The target is a CatA-like O-acetyltransferase from Enterococcaceae: MEFIKINLDTWNRKEHYEHFNALASCSFNVTEKIDITDLISFLKRNQINFYPAYLYLVSKSVNEIKELRMTILDGELGYYSVSNPSYTVFNKQENIFYSLVTEYNDDFELFLATYYQDNKLHKNSKRLSPQNKIGPNTINISSLPWVNFSAFDINLKYDDYLQPIITNGKYVVEQDFLIMPLSIRVNHSVTDGYHVGLFFERFKDNIRELIKNSYLTHR

The starting design is a 63-residue minibinder: NNKYEDMIEFLEEQIEWAEEAKKGEGVYYGGLSKEELEEMIEDFEEQIEYLEARLAEAEAAAQ

The two are predicted to dock like this:
Amino acid sequence: MEFIKINLDTWNRKEHYEHFNALASCSFNVTEKIDITDLISFLKRNQINFYPAYLYLVSKSVNEIKELRMTILDGELGYYSVSNPSYTVFNKQENIFYSLVTEYNDDFELFLATYYQDNKLHKNSKRLSPQNKIGPNTINISSLPWVNFSAFDINLKYDDYLQPIITNGKYVVEQDFLIMPLSIRVNHSVTDGYHVGLFFERFKDNIRELIKNSYLTHR
Amino acid sequence: NNKYEDMIEFLEEQIEWAEEAKKGEGVYYGGLSKEELEEMIEDFEEQIEYLEARLAEAEAAAQ
Repeated sequence: MEFIKINLDTWNRKEHYEHFNALASCSFNVTEKIDITDLISFLKRNQINFYPAYLYLVSKSVNEIKELRMTILDGELGYYSVSNPSYTVFNKQENIFYSLVTEYNDDFELFLATYYQDNKLHKNSKRLSPQNKIGPNTINISSLPWVNFSAFDINLKYDDYLQPIITNGKYVVEQDFLIMPLSIRVNHSVTDGYHVGLFFERFKDNIRELIKNSYLTHR
Repeated sequence: NNKYEDMIEFLEEQIEWAEEAKKGEGVYYGGLSKEELEEMIEDFEEQIEYLEARLAEAEAAAQ
């Protein structure tokens, strides 16, 4: 993992950054309904659990867009070369949650193996953050699988958090399709509607690529 | 399996995990109240009934 500084003197969004950073709080949320029907069929045929595949697809899409990996480190604006999904797991015995981070890998099978190893190692953790060597390069991934939302809105009191928050909702059948609402919250100082649109396009493209490439890799 | 069967199995899986959470078992859906889990299960059951009707129509049309 590497932190890559933005050279503000040459960055084409310098004026945008300075403009939105001067506002008291400027973030926005966008929600899109994602057709996951073909993904579900692929995962069932290959005996792959949905949630780690979902984490992979979100992480892959974020790792293709540097504006979704931006932060301030030691007073300097920059972005991480790679960011890893941070997600929650519930400890029902203690009625508390804990957070896990799984290292992103472009190789889907390696990502799945890492996900299962992380979950096995820390099963039923009583520690909020049971992993010892977690870097700051994370993607905040949330889930509200009981909420059928068409719009989702997160507002922070002090909006100096530059990284996205990505949330999925309740699975809903619409006619012949299984639909999942997917929301992204971004900070406008580093992210525009263009980057949000690109995230949703890459997410949908990455579903198609996952299905296609797995056939080719299983020869 | 066709797509209707895959969707039905997926929702059945979600119901199974919600039932485990109601019993204080499993990690998925564990943060939800019993009432929230029961509502979610009922909704998924209604969606499965819809899909089963669609599956039956598709099987009849293939005859």

The binder's first helix lies against target Thr37, Ile40, Ser41, Lys44 and Tyr171, its second follows target Lys170 to Asp176, and the loop between them reaches target Trp146. All structures here are computed, and each verdict on binding comes from a prediction about the interface, not a measurement. Each step mutates the working design, the best binder so far, and is compared with it.

What happens with E9Y/F44L/L51I?

Predicted binding is weaker. Binder Tyr9 rests on target Lys44 and Ile51 keeps the contact with target Val173, but Leu44 loses phenylalanine's packing on target Lys170. Binder Glu13 also loses its salt bridge to target Lys44. Either loss could contribute.

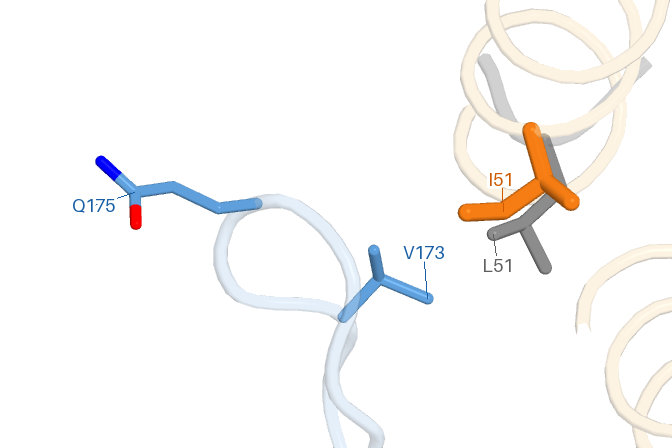
L51I beside target Val173 and Gln175, with the old side chain gray, the new one orange and target residues blue. Each close-up shows one of several predicted models, with close polar atoms joined by dashes; some don't hold up in repeat predictions, and the text doesn't count them.

What does Q47I do?

It weakens predicted binding. In the binder's second helix, Gln47 both touches target Val173 and hydrogen-bonds to its backbone. Isoleucine can only pack, so the missing bond is a likely cause, along with binder Tyr50 letting go of target Gln175.

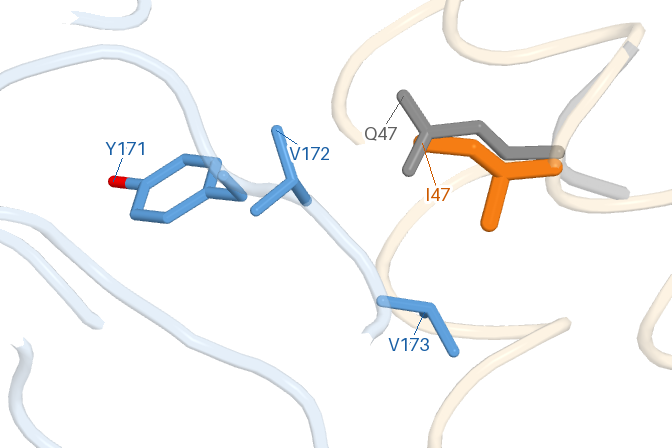
Q47I beside target Tyr171, Val172 and Val173.

How does Y4F/Y28K/F44Y fare?

Predicted binding is stronger, and this becomes the working design. Binder Phe4 still leans on target Asp176, without tyrosine's hydrogen bond, Lys28 gives up the contact with target Tyr51, and Tyr44 stays on target Lys170. The binder shifts, and its Met7 gains target Val173. No single mutation can take the credit.

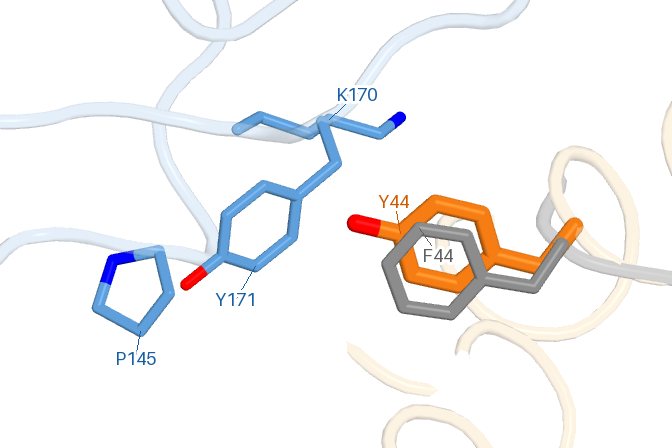
F44Y beside target Pro145, Lys170 and Tyr171.

What about G30P, in the loop?

The model gives stronger binding, so the proline stays. It only grazes target Trp146, but elsewhere binder Trp17, Glu25 and Leu32 gain contacts with target Lys92, Gln93 and Phe90, respectively. Proline restricts a backbone that glycine leaves flexible, which may hold the loop in a useful shape.

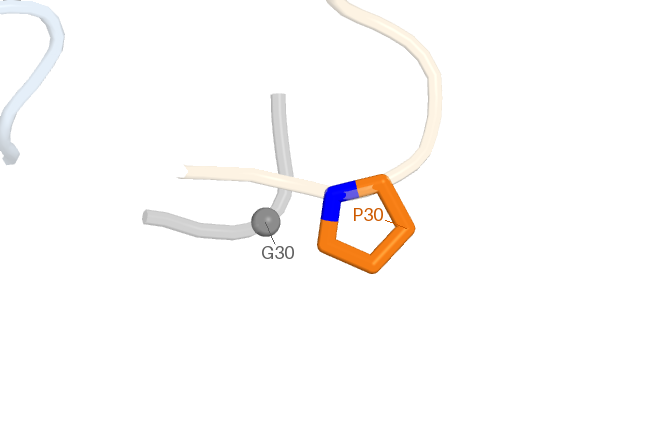
G30P, with no target residue near enough to draw.

How does W17F change things?

Predicted binding becomes far weaker. In the binder's first helix, Trp17 spans target Phe90, Lys92 and Trp146, whereas the smaller phenylalanine finds no steady contact here. Binder Tyr29 and Leu32 also leave target Phe97 and Phe90, suggesting that in this design the large ring helps seat the loop.

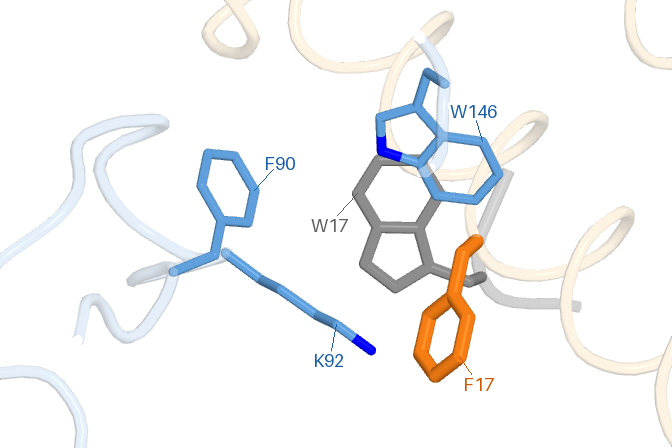
W17F beside target Phe90, Lys92 and Trp146.

What follows from D6W?

Much weaker binding is predicted. Binder Asp6, in the first helix, hydrogen-bonds to target Ser41 and forms a salt bridge with target Arg45. Tryptophan covers the same patch but makes neither bond, so bulk seems a poor substitute for a carboxylate on this polar, positive surface.

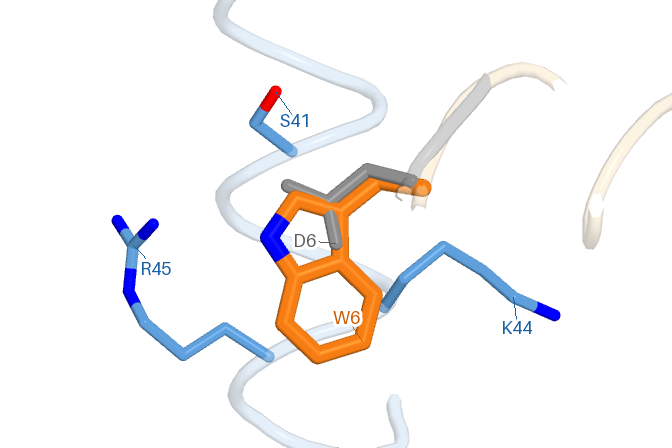
D6W beside target Ser41, Lys44 and Arg45.

Where does K3Q/E9W/G26Q/Y50L lead?

It leads to weaker predicted binding. Binder Gln3 and Gln26 behave much like their predecessors. Trp9 adds packing on target Ile40, but the neighboring binder Glu13 loses its salt bridge. Binder Leu50 gives up all of tyrosine's contacts, including hydrogen bonds to target Gln175 and Asp176, a plausible cost that this step does not isolate.

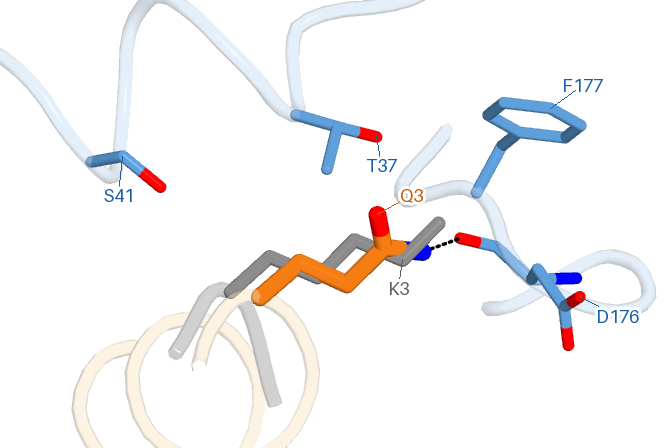
K3Q beside target Thr37, Ser41, Asp176 and Phe177.

What is the effect of K3R/W17F/G24A/E36A?

Modelled binding is stronger, and all four carry forward. Binder Arg3 keeps lysine's bond to the backbone of target Asp176, Ala24 settles on target Phe90 and Asn95, and Ala36 just brushes target Trp146. Binder Tyr29 gains a hydrogen bond to target Thr88. Phe17, costly on its own earlier, now reaches target Phe90 and Trp146, so its effect appears to depend on the accompanying mutations.

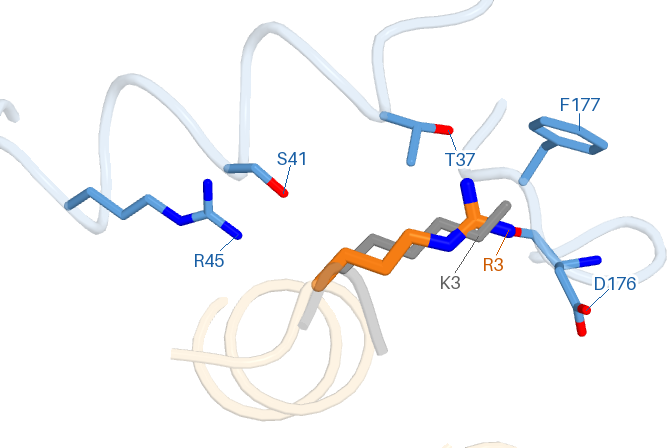
K3R near target Thr37, Asp176 and Phe177.

How does the design respond to E20I?

Predicted binding is about the same, and the mutation is not kept. Binder Glu20 only skims target Phe90 and Asn95, while isoleucine lies against target Lys92. The added contact brings no clear benefit.

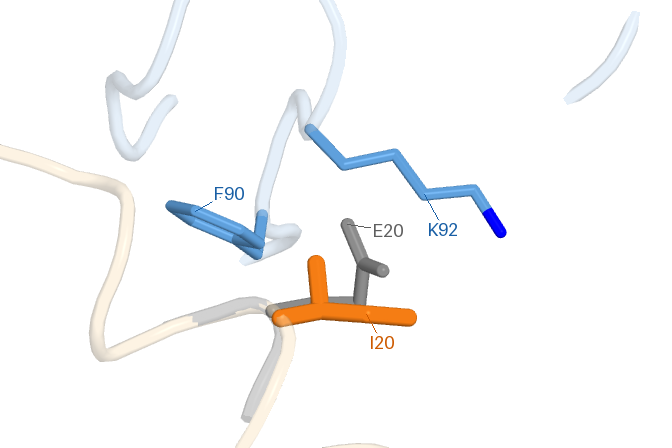
E20I beside target Phe90 and Lys92.

What comes of M7R/Y44G/Q47L/R54Y?

Predicted binding is far weaker, and the binder cannot be placed reliably, so its new contacts are unknown. The mutations put a charge where binder Met7 nestled among target Val173, Phe177 and Leu178. They also remove the side chains that bonded to the backbone of target Tyr171 and Val173 and paired with target Asp176. Any of these could matter.

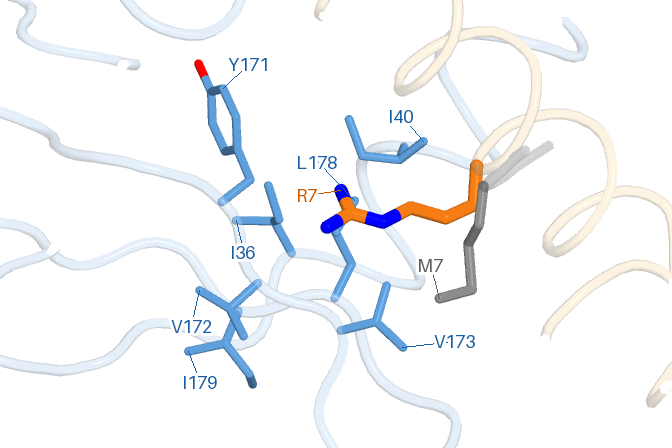
M7R, laid onto the earlier design's pose, near target Ile40, Val173 and Leu178.

What does A21L do?

It strengthens predicted binding and joins the working design. In the binder's first helix, Ala21 scarcely reaches target Phe90, whereas leucine meets target Phe90, Phe97 and Trp146. The longer nonpolar side chain probably fills space among these rings. The binder's loop also gains contacts with target Asn95.

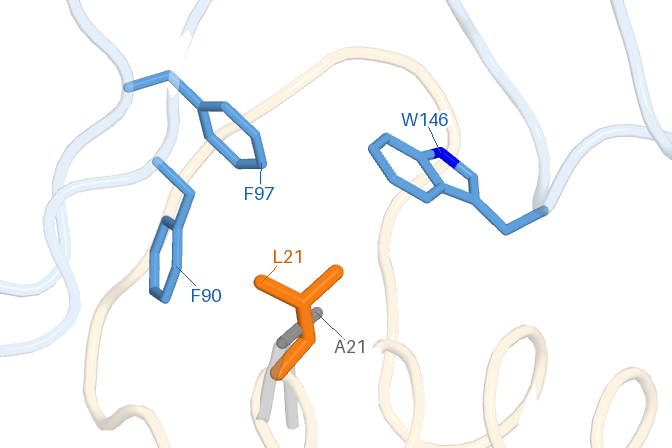
A21L beside target Phe90, Phe97 and Trp146.

How does Y29F/P30F/A36E/Y44F turn out?

Binding is predicted to be much weaker. Without their hydroxyls, binder positions 29 and 44 lose hydrogen bonds to target Thr88 and the backbone of target Tyr171, along with some packing. Binder Phe30 touches target Phe97 and Trp146 but loses the backbone bond that Pro30 made to the latter, and Glu36 has no steady contact. The lost bonds are a likely, shared explanation.

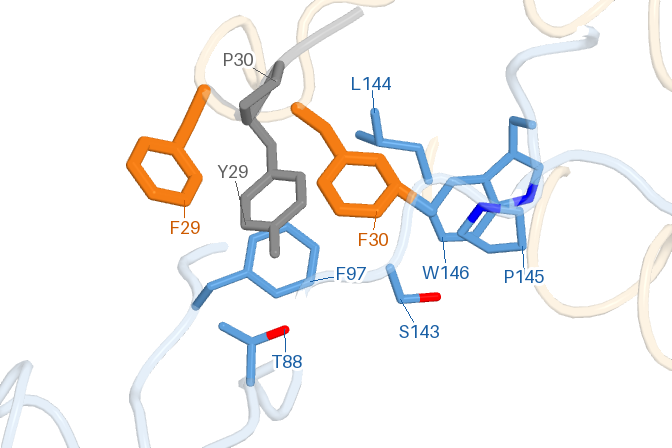
Y29F and P30F near target Thr88, Phe97, Leu144 and Trp146.

And A24E/L32A/Y50F?

Here too, predicted binding is far weaker. Binder Glu24 and Ala32 still touch target Asn95 and Trp146, respectively. Phe50 preserves tyrosine's packing but not its hydrogen bonds to target Gln175 and Asp176, and binder Leu21 and Val27 slip off target Phe97. The hydroxyl may matter, though the other mutations could share the blame.

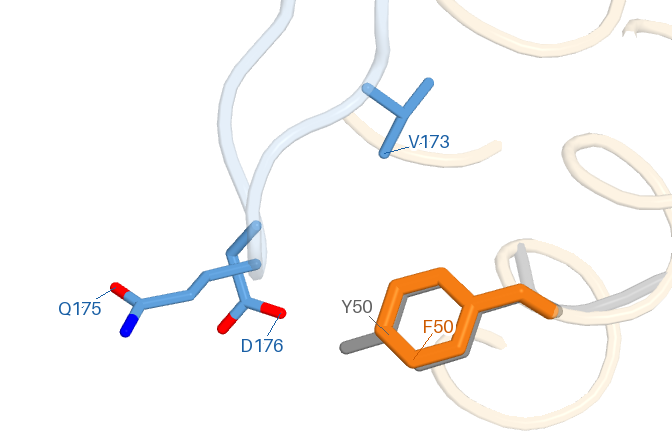
Y50F beside target Val173, Gln175 and Asp176.

What happens with F4Q/F10Y/D43F?

Computed binding is much weaker, with no trustworthy placement of the binder. Beforehand, binder Phe4 lay on target Asp176, Phe10 sat among target Ile40, Phe50, Tyr171 and Leu178, and Asp43 paired with target Lys170. Pushing a hydroxyl into that nonpolar pocket or removing the salt bridge could be responsible.

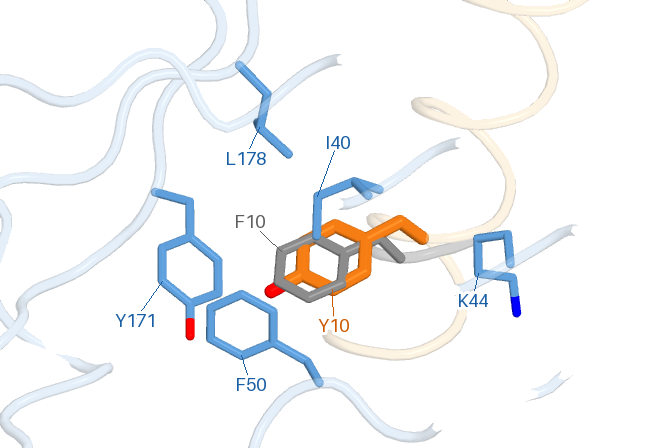
F10Y near target Ile40, Phe50, Tyr171 and Leu178.

How does F4H/G31L/Q47L compare?

It gives weaker predicted binding, although binder His4 adds a hydrogen bond to target Asp176 and Leu31 packs against target Val147. Binder Leu47 touches target Val172 and Val173 but cannot make glutamine's bond to the backbone. This echoes Q47I and again suggests that the bond matters.

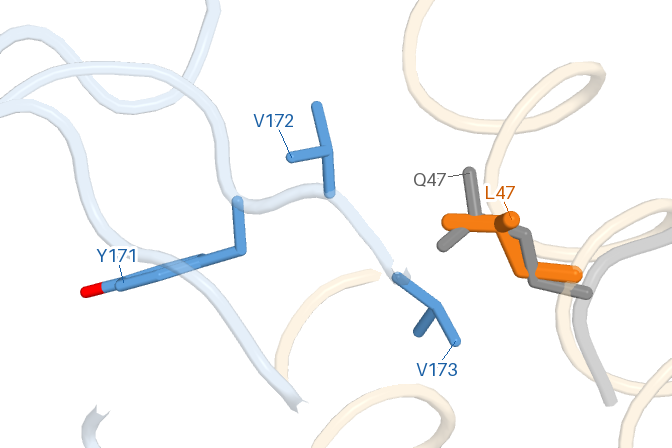
Q47L beside target Tyr171, Val172 and Val173.

What does reversing a charge with E9R do?

Predicted binding is essentially unchanged, so binder Glu9 stays. Both side chains lie against target Lys44, which suggests that this contact depends little on charge.

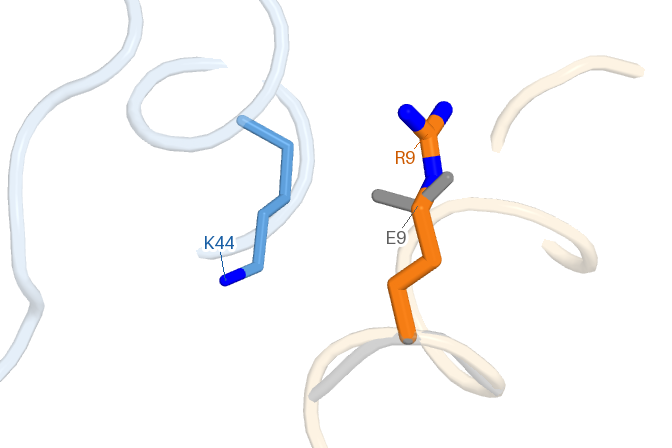
E9R beside target Lys44.

What about N2Y, near the binder's N-terminus?

Predicted binding holds about level, and the mutation is left out. Binder Asn2 has no steady contact and tyrosine only grazes target Arg45, so the position seems peripheral.

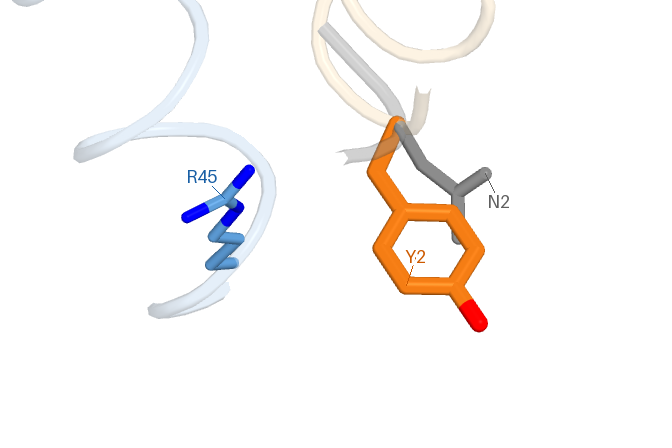
N2Y beside target Arg45.

The best design overall carries K3R/Y4F/W17F/A21L/G24A/Y28K/G30P/E36A/F44Y and has far stronger predicted binding than the start, with a confidently modelled interface: NNRFEDMIEFLEEQIEFAEELKKAEGVKYPGLSKEALEEMIEDYEEQIEYLEARLAEAEAAAQ

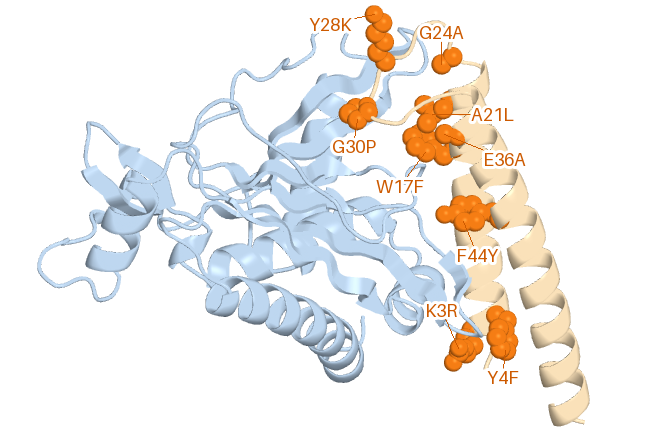
The final complex, with the target pale blue, the binder pale orange and side chains that differ from the start as orange spheres.

What, then, does this target want from a binder?

The predictions favor nonpolar side chains on two patches. Binder Met7 and Phe10 cover the one around target Leu178. Binder Phe17, Leu21, Val27 and Tyr29 cover the aromatic patch of target Phe90, Phe97 and Trp146. Leucine at 21 and proline at 30 in the adjoining loop are the two gains shown by single mutations.

Around these patches, the predictions favor specific polar partners: binder Asp6 for target Ser41, Gln47 for the backbone of target Val173, and tyrosines at 29, 44 and 50 for target Thr88, Tyr171 and Gln175. Binder Glu13, Asp43 and Arg54 keep salt bridges to target Lys44, Lys170 and Asp176. The evidence is most direct for Asp6 and Gln47, as the others change only in groups or not at all.

The main thing to avoid is trading these hydrogen bonds for hydrophobic bulk. Charged or polar groups at binder positions 7 and 10 also look risky, and shrinking position 17 is tolerated only alongside other mutations.